The target was a thioredoxin family protein from the TACK group.

Target sequence: MTAKKIIVVSASWEEASKYVKKAVSELAKEMGFEVEFKEEDYEFLDKYGVKNEYGGIDIPQVFIQDKEVIKYVMSRVPLNERGQPDIDAAKKILLEAMGEKS

Starting minibinder sequence: SVKFVKQVLEMPKEDGSRLEYTLRFADILKKELEKRGIPYEIYLIDDRRFVIKADGKVINAYLRIDGDKVKLIMINRVEVN

Backbone model:
């Protein structure tokens, strides 16, 4: 079975990227998923990314690659009820996108 | 082809919240665009991000507090032909 790959396009100077990289890194270690980190790859975002509500291509963004198919998954780690990054919620989103059941 | 250009503005860090700095940068850009006679729209996304629409372009702007400096990082998509 060909393993799907998680692709994270992020920027080290941007705060939300830190939390996205943390969620993906932790999940990949736990599940054995292959991950590729792309620093400020705006050409990739232009080609495969989603636009925000104002038409801008935002960073970070997370994708899953299955062979030649690259699909957007999420941009930012969800916030919990206290307004803090919810790493576990992000892992659930990624697991569902990878086709894994909890 | 398309090229992405990173532009950075800075100011000293003094007293102020992230939102206050974000709004100060937005105001600087508003004044510069007005001086040049360029129609614009600026949309605040949150306390550290906004979008500029001007001259047929959409630019994402990001606030970063970096030690004793506050930076605004703008990512501009440019057609190169």
């Amino acid at each position: 079975m060909t393993a799907k790959k998680i692709i994270v396009v992020s920027a080290s100077w941007e705060e939300a990227s830190k939390y996205v990289k943390k969620a993906v890194s932790e999940l990949a270690k736990e599940m054995g998923f292959e991950v590729e980190f792309k620093e400020e790859d705006y050409e990739f975002l232009d080609k495969y990314g989603v636009k925000n509500e104002y038409g801008g291509i935002d960073i970070p963004q997370v994708f899953i690659q299955d062979k030649e198919v690259i699909k957007y998954v999420m941009s930012r780690v969800p916030l919990n009820e206290r307004g803090q990054p919810d790493i576990d919620a992000a892992k659930k989103i990624l697991l569902e996108a990878m086709g894994e059941k909890s | 082809s398309v090229k992405f250009v990173k532009q950075v503005l800075e100011m000293p860090k003094e007293d102020g919240s992230r939102l206050e700095y974000t709004l100060r940068f937005a105001d600087i850009l508003k004044k510069e665009l007005e001086k040049r006679g360029i129609p614009y729209e600026i949309y605040l996304i949150d306390d550290r991000r906004f979008v500029i629409k001007a001259d047929g372009k959409v630019i994402n702007a990001y606030l970063r507090i970096d030690g004793d400096k506050v930076k605004l990082i703008m990512i501009n998509r440019v057609e190169v032909n």

All structures and binding effects here were computed by prediction, not measured in a laboratory.

The first round substituted R18K and I75R in the binder. Helical R18 had formed a salt bridge with target E15, and I75, on strand 5, had rested against target Y42. The predicted binding outlook was strongly negative, and the starting design remained the running best. The variant could not be placed reliably on the target. A charge may suit the aromatic Y42 poorly, though the substitutions were not separated.

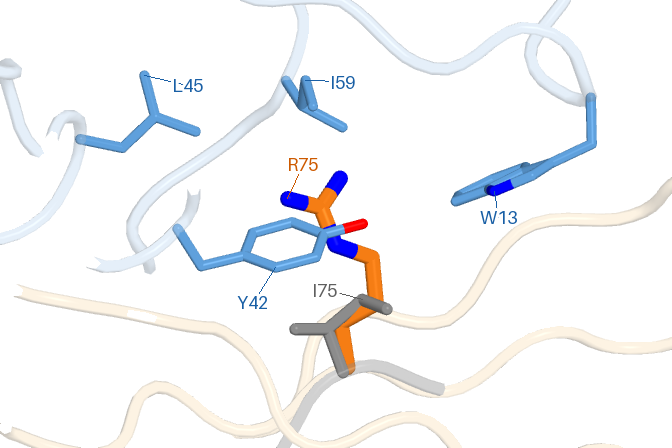
I75R laid onto the earlier pose near target W13, Y42 and I59, with the old side chain gray, the new one orange and target residues blue. Dashes in these pictures mark polar contacts in a single prediction; the text goes by what most predictions agree on, which may be fewer bonds.

Round 2 made Y62F and R64S on strand 4. Y62 had touched target W13, E14 and I59 and hydrogen-bonded to D58 and the I59 backbone; R64 had contacted W13 and hydrogen-bonded to its backbone. Modelled binding improved, and both were carried forward. F62 kept only W13 and I59, S64 retained both interactions, and binder F4 and N60 gained packing against target I57. Trimming the two side chains may have allowed a closer fit.

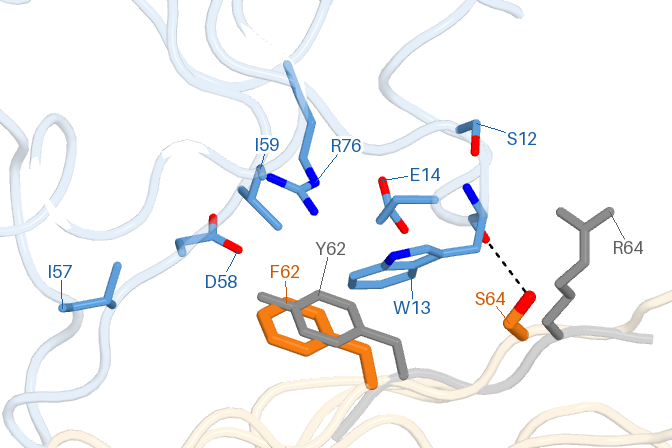
Y62F and R64S beside target W13, E14, D58 and I59.

Round 3 combined Y43N and F62M. Y43, on strand 2, had lain against target Y54, and F62 against target W13 and I59. In silico, affinity declined relative to the running best. Both replacements kept those partners, and binder R48 gained a salt bridge to target E14. The contacts did not explain the decline, though either lost ring may have offered better packing.

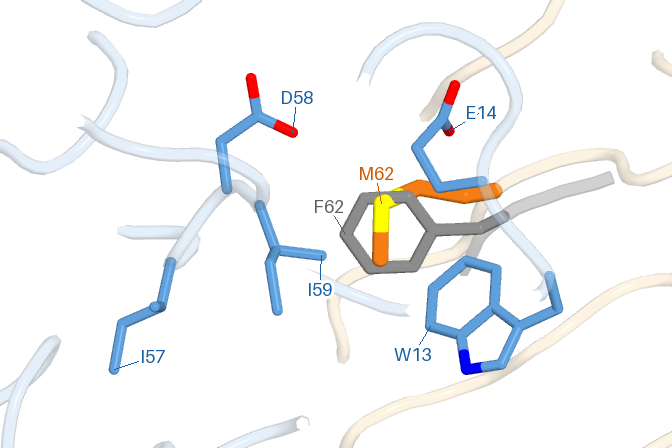
F62M beside target W13 and I59.

Round 4 tried F4Y on strand 1, where the phenylalanine had touched target Y42, E43, D46 and I57. Binding was expected to stay about flat, and F4 was retained. The tyrosine hydrogen-bonded to D46 but no longer reached E43, perhaps an even trade.

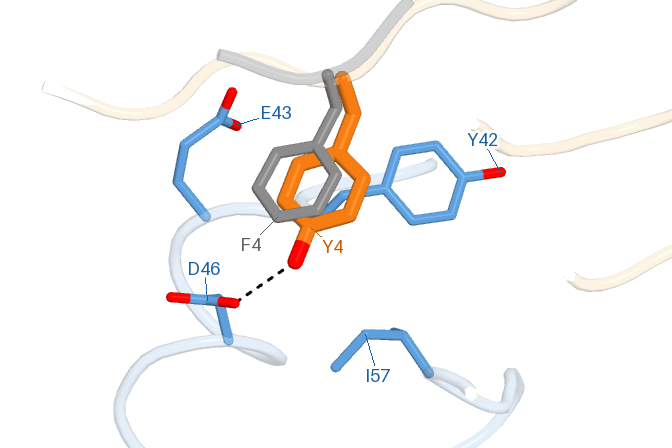
F4Y among target Y42, E43, D46 and I57.

Round 5 paired F4E, at the same site, with V51F on strand 3, where the valine had touched target Y54. Together they severely compromised predicted affinity. No dependable binding arrangement emerged. Glutamate would put negative charge near target E43 and D46, and phenylalanine might crowd Y54; either could have been responsible.

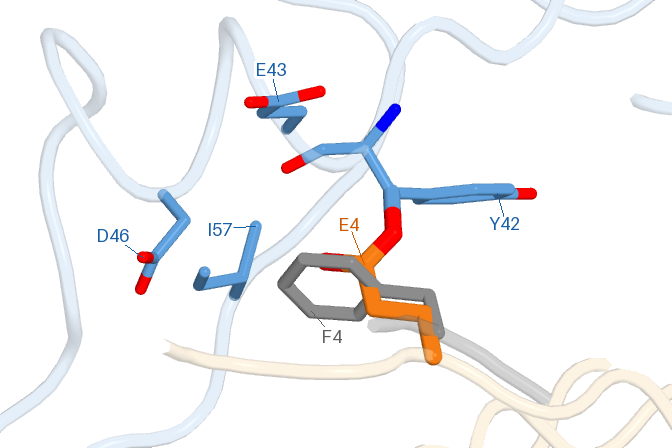
F4E with target Y42, E43, D46 and I57.

Round 6 introduced R49I and R77K. R49, on strand 3, had formed a salt bridge with target D58 while lying near the like-charged target R76; R77, on strand 5, had packed and paired with target D46. Against the running best, the binder was predicted to be essentially unchanged, and neither substitution was kept. I49 only grazed D58 and R76, K77 preserved its interactions, and binder R48 paired with target E14. Losing an attraction and a repulsion together may have balanced out.

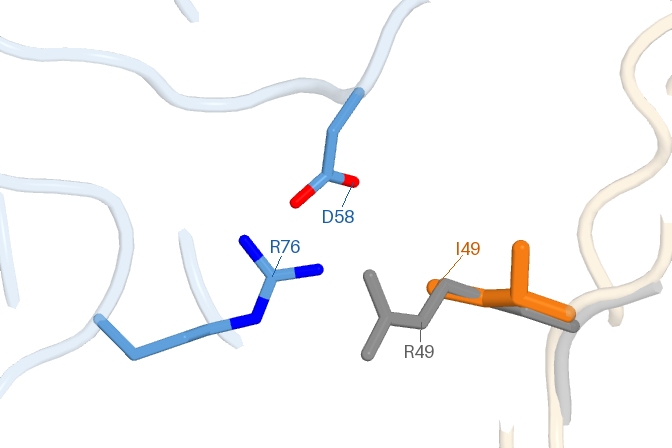
R49I near target D58 and R76.

Round 7 tested N60E on strand 4. The asparagine had touched target G56 and I57 and hydrogen-bonded to the I57 backbone. The computed outlook for binding was negative. The binder adopted a different pose, with E60 touching and hydrogen-bonding to target Y42. A longer, charged side chain probably fitted poorly against the original loop.

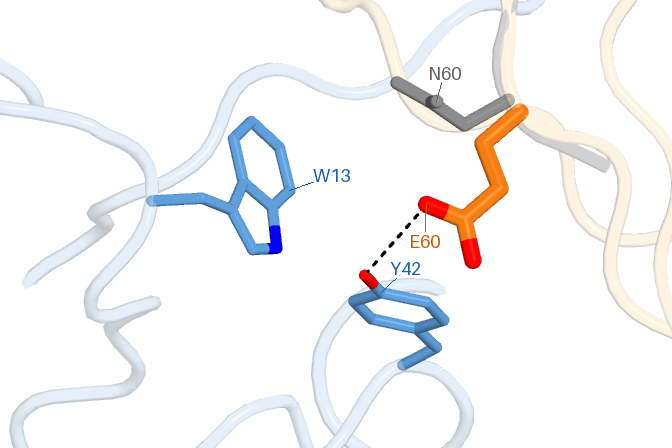
N60E near target W13 and Y42, with the old binder laid onto the new pose.

Round 8 made Y43R and K53R. Both original residues had lain against target Y54, and K53, on strand 3, had also hydrogen-bonded to its backbone. Modelled binding deteriorated sharply versus the running best. The arginines kept these contacts, but the pose shifted and binder I45 lost Y54. Two bulky charged groups may have disturbed the fit around that ring.

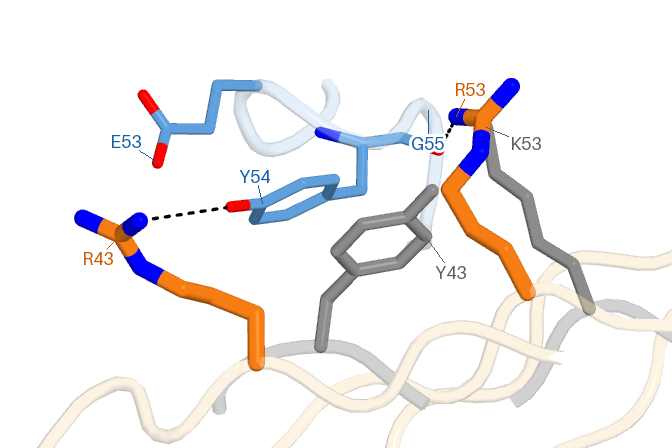
K53R and Y43R around target E53, Y54 and G55.

Round 9 applied R49F, replacing the arginine that paired with target D58 near target R76. In silico, affinity fell far below that of the running best. The prediction gave no trustworthy placement. Since isoleucine had been tolerated alongside R77K, the rigid ring's bulk seemed a likelier cause than the missing salt bridge alone.

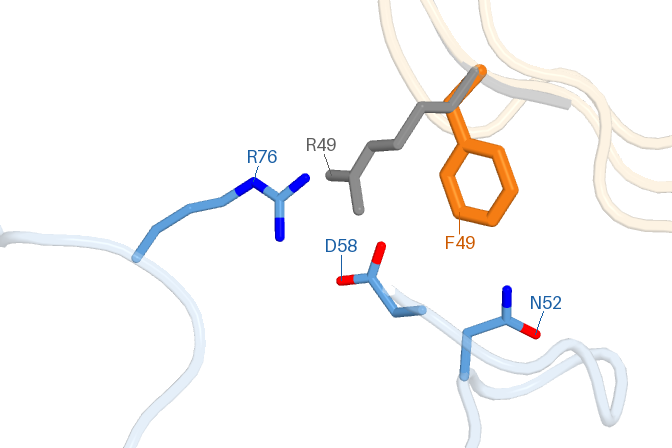
R49F laid onto the earlier pose near target N52, D58 and R76.

Round 10 tried I75Q alone, at the residue resting against target Y42. Binding was expected to drop steeply. Glutamine still touched Y42, but binder S64 lost its hydrogen bond to the target W13 backbone. Together with round 1, this suggested that position 75 needed a nonpolar side chain to seat the binder.

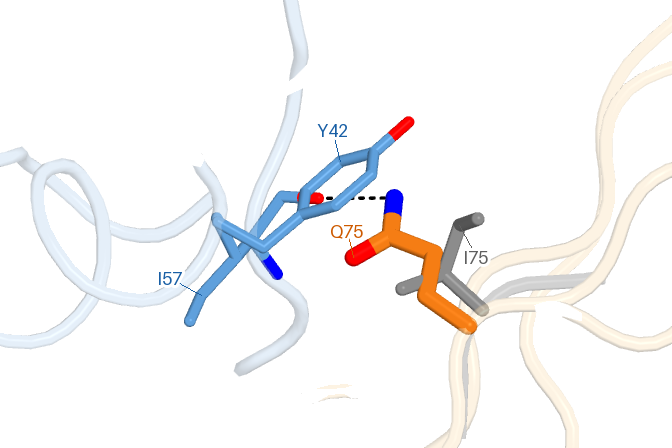
I75Q beside target Y42 and I57.

Round 11 combined R49M and F62L, replacing the partner of target D58 and the ring against target W13 and I59. The pair left predicted affinity heavily compromised. The binder's position became uncertain, so new contacts could not be read. Leucine may have covered W13 less well, but a contribution from M49 could not be excluded.

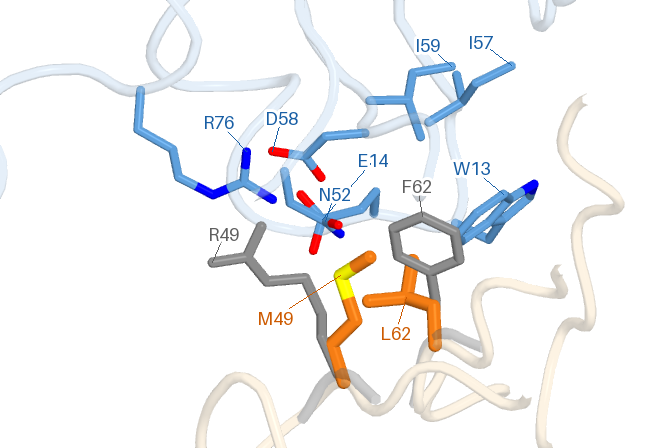
F62L and R49M laid onto the earlier pose near target W13, D58, I59 and R76.

Round 12 made Y43R by itself, at the tyrosine lying against target Y54. Against the running best, it was predicted to give a poorer binder. R43 still touched Y54, but binder K53 lost its backbone hydrogen bond there. An aromatic neighbor probably held Y54 better, and the larger loss in round 8 implied that K53R had added a cost of its own.

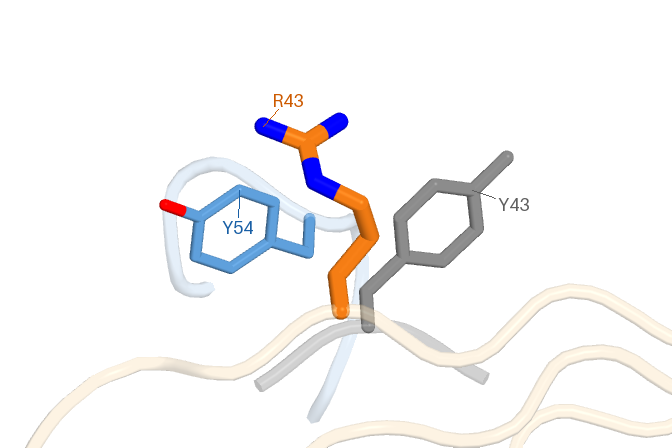
Y43R beside target Y54.

Round 13 tested F4W, at the ring touching target Y42, E43, D46 and I57. The predicted binding outlook was positive, and this variant became the running best. Tryptophan contacted Y42, D46 and I57 but not E43. It gained no new partner, so its broader ring may simply have covered the patch more fully.

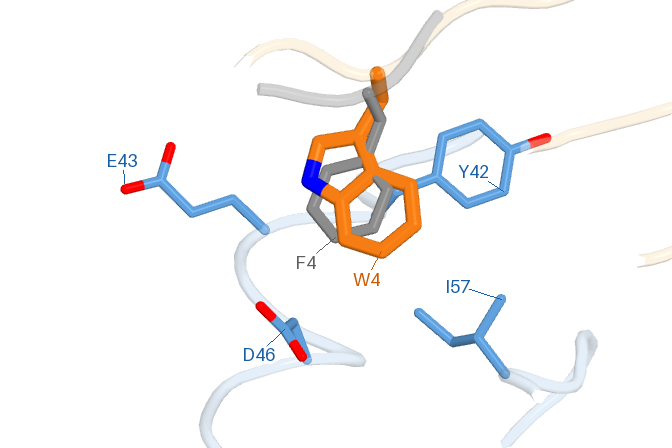
F4W among target Y42, E43, D46 and I57.

Round 14 paired K53R with S64D. K53 had packed against target Y54 and hydrogen-bonded to its backbone, while S64 had hydrogen-bonded to the target W13 backbone. Computed binding deteriorated greatly. R53 kept the hydrogen bond but lost the packing, and D64 made only marginal contact with W13. Aspartate cannot normally donate a hydrogen bond as serine and arginine can, although K53R may have shared the blame.

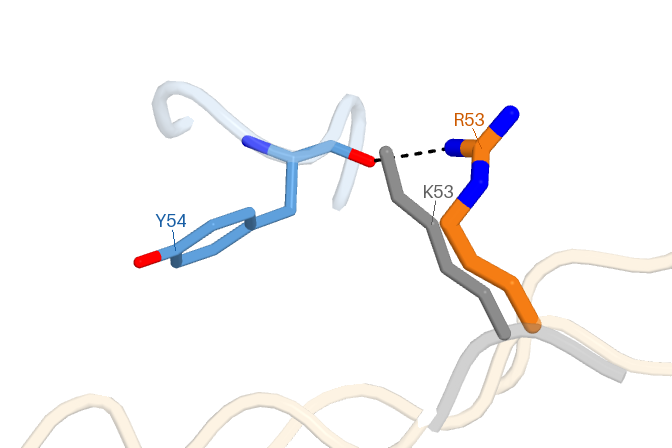
K53R beside target Y54.

Round 15 combined R18K and F62M, altering the salt bridge to target E15 and the ring against target W13 and I59. In silico, affinity declined relative to the running best. Both replacements kept their contacts, and binder R48 again paired with target E14. The shared decline with round 3 pointed toward methionine packing less well than phenylalanine, without isolating it.

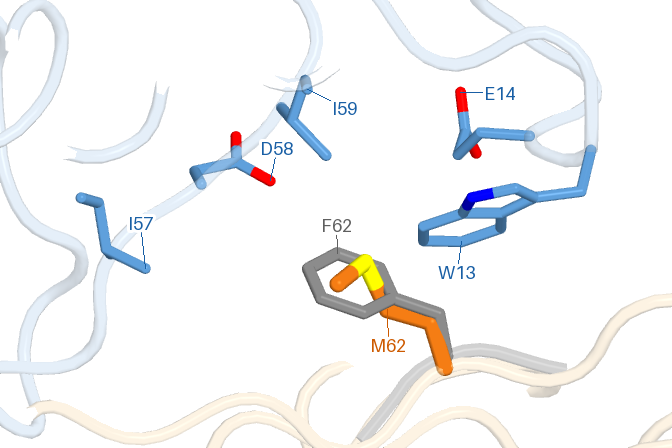
F62M near target W13, E14 and I59.

Round 16 made R18D and N60S. R18 had paired with target E15; N60 had touched target G56 and I57 and hydrogen-bonded to the I57 backbone. Binding was expected to go up, and both were carried forward. D18 had no lasting target contact, while S60 kept the I57 packing and hydrogen bond. The R18 salt bridge thus appeared dispensable, and compact serine may have suited the loop, but neither substitution could be credited alone.

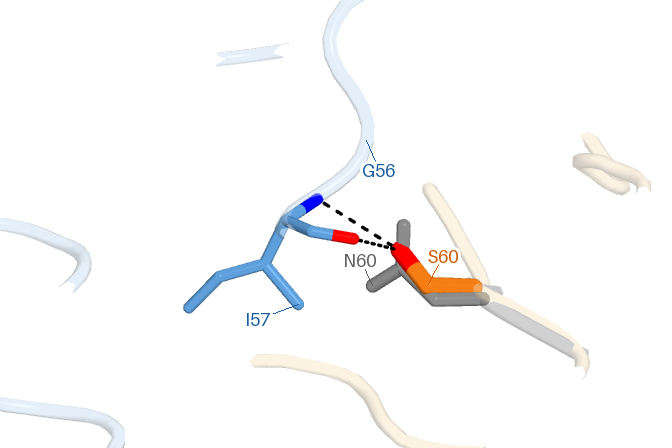
N60S beside target G56 and I57.

The best design overall carried F4W, R18D, N60S, Y62F and R64S, and was predicted to bind far better than the start, with a confidently modelled interface.

Final sequence: SVKWVKQVLEMPKEDGSDLEYTLRFADILKKELEKRGIPYEIYLIDDRRFVIKADGKVISAFLSIDGDKVKLIMINRVEVN

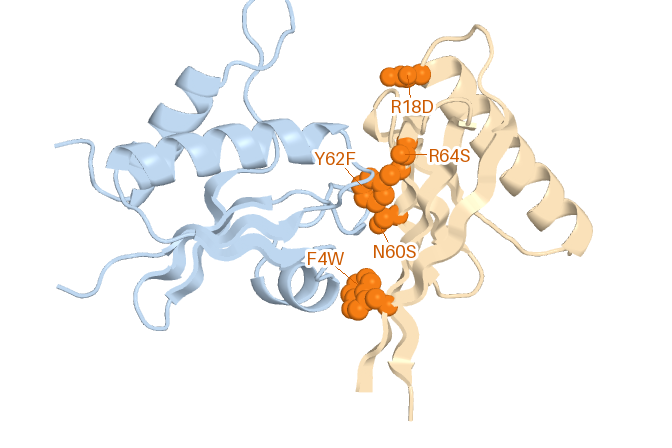
The final complex, with the target pale blue, the binder pale orange and side chains that differ from the start as orange spheres.

The predictions favored aromatic and nonpolar cover for the target's exposed rings. At binder position 4, tryptophan did best against target Y42, D46 and I57, with nonpolar I75 also meeting Y42. Binder F62 and I73 covered target W13, while binder Y43, I45, V51 and K53 surrounded target Y54.

They also favored hydrogen bonds to the target's loop backbone, from binder K53 to Y54 and from the small serines at 60 and 64 to I57 and W13. Binder K6, R48, R49 and R77 supplied salt bridges to target E40, E15, D58 and D46, respectively, though those from K6 and R48 were never tested by substitution.

The predictions argued against glutamine at binder position 75, arginine at 43, phenylalanine at 49 and glutamate at 60, and probably arginine at 53. On evidence from paired substitutions only, they also disfavored acids at 4 and 64, asparagine at 43, methionine at 49, phenylalanine at 51, arginine at 75 and nonaromatic residues at 62.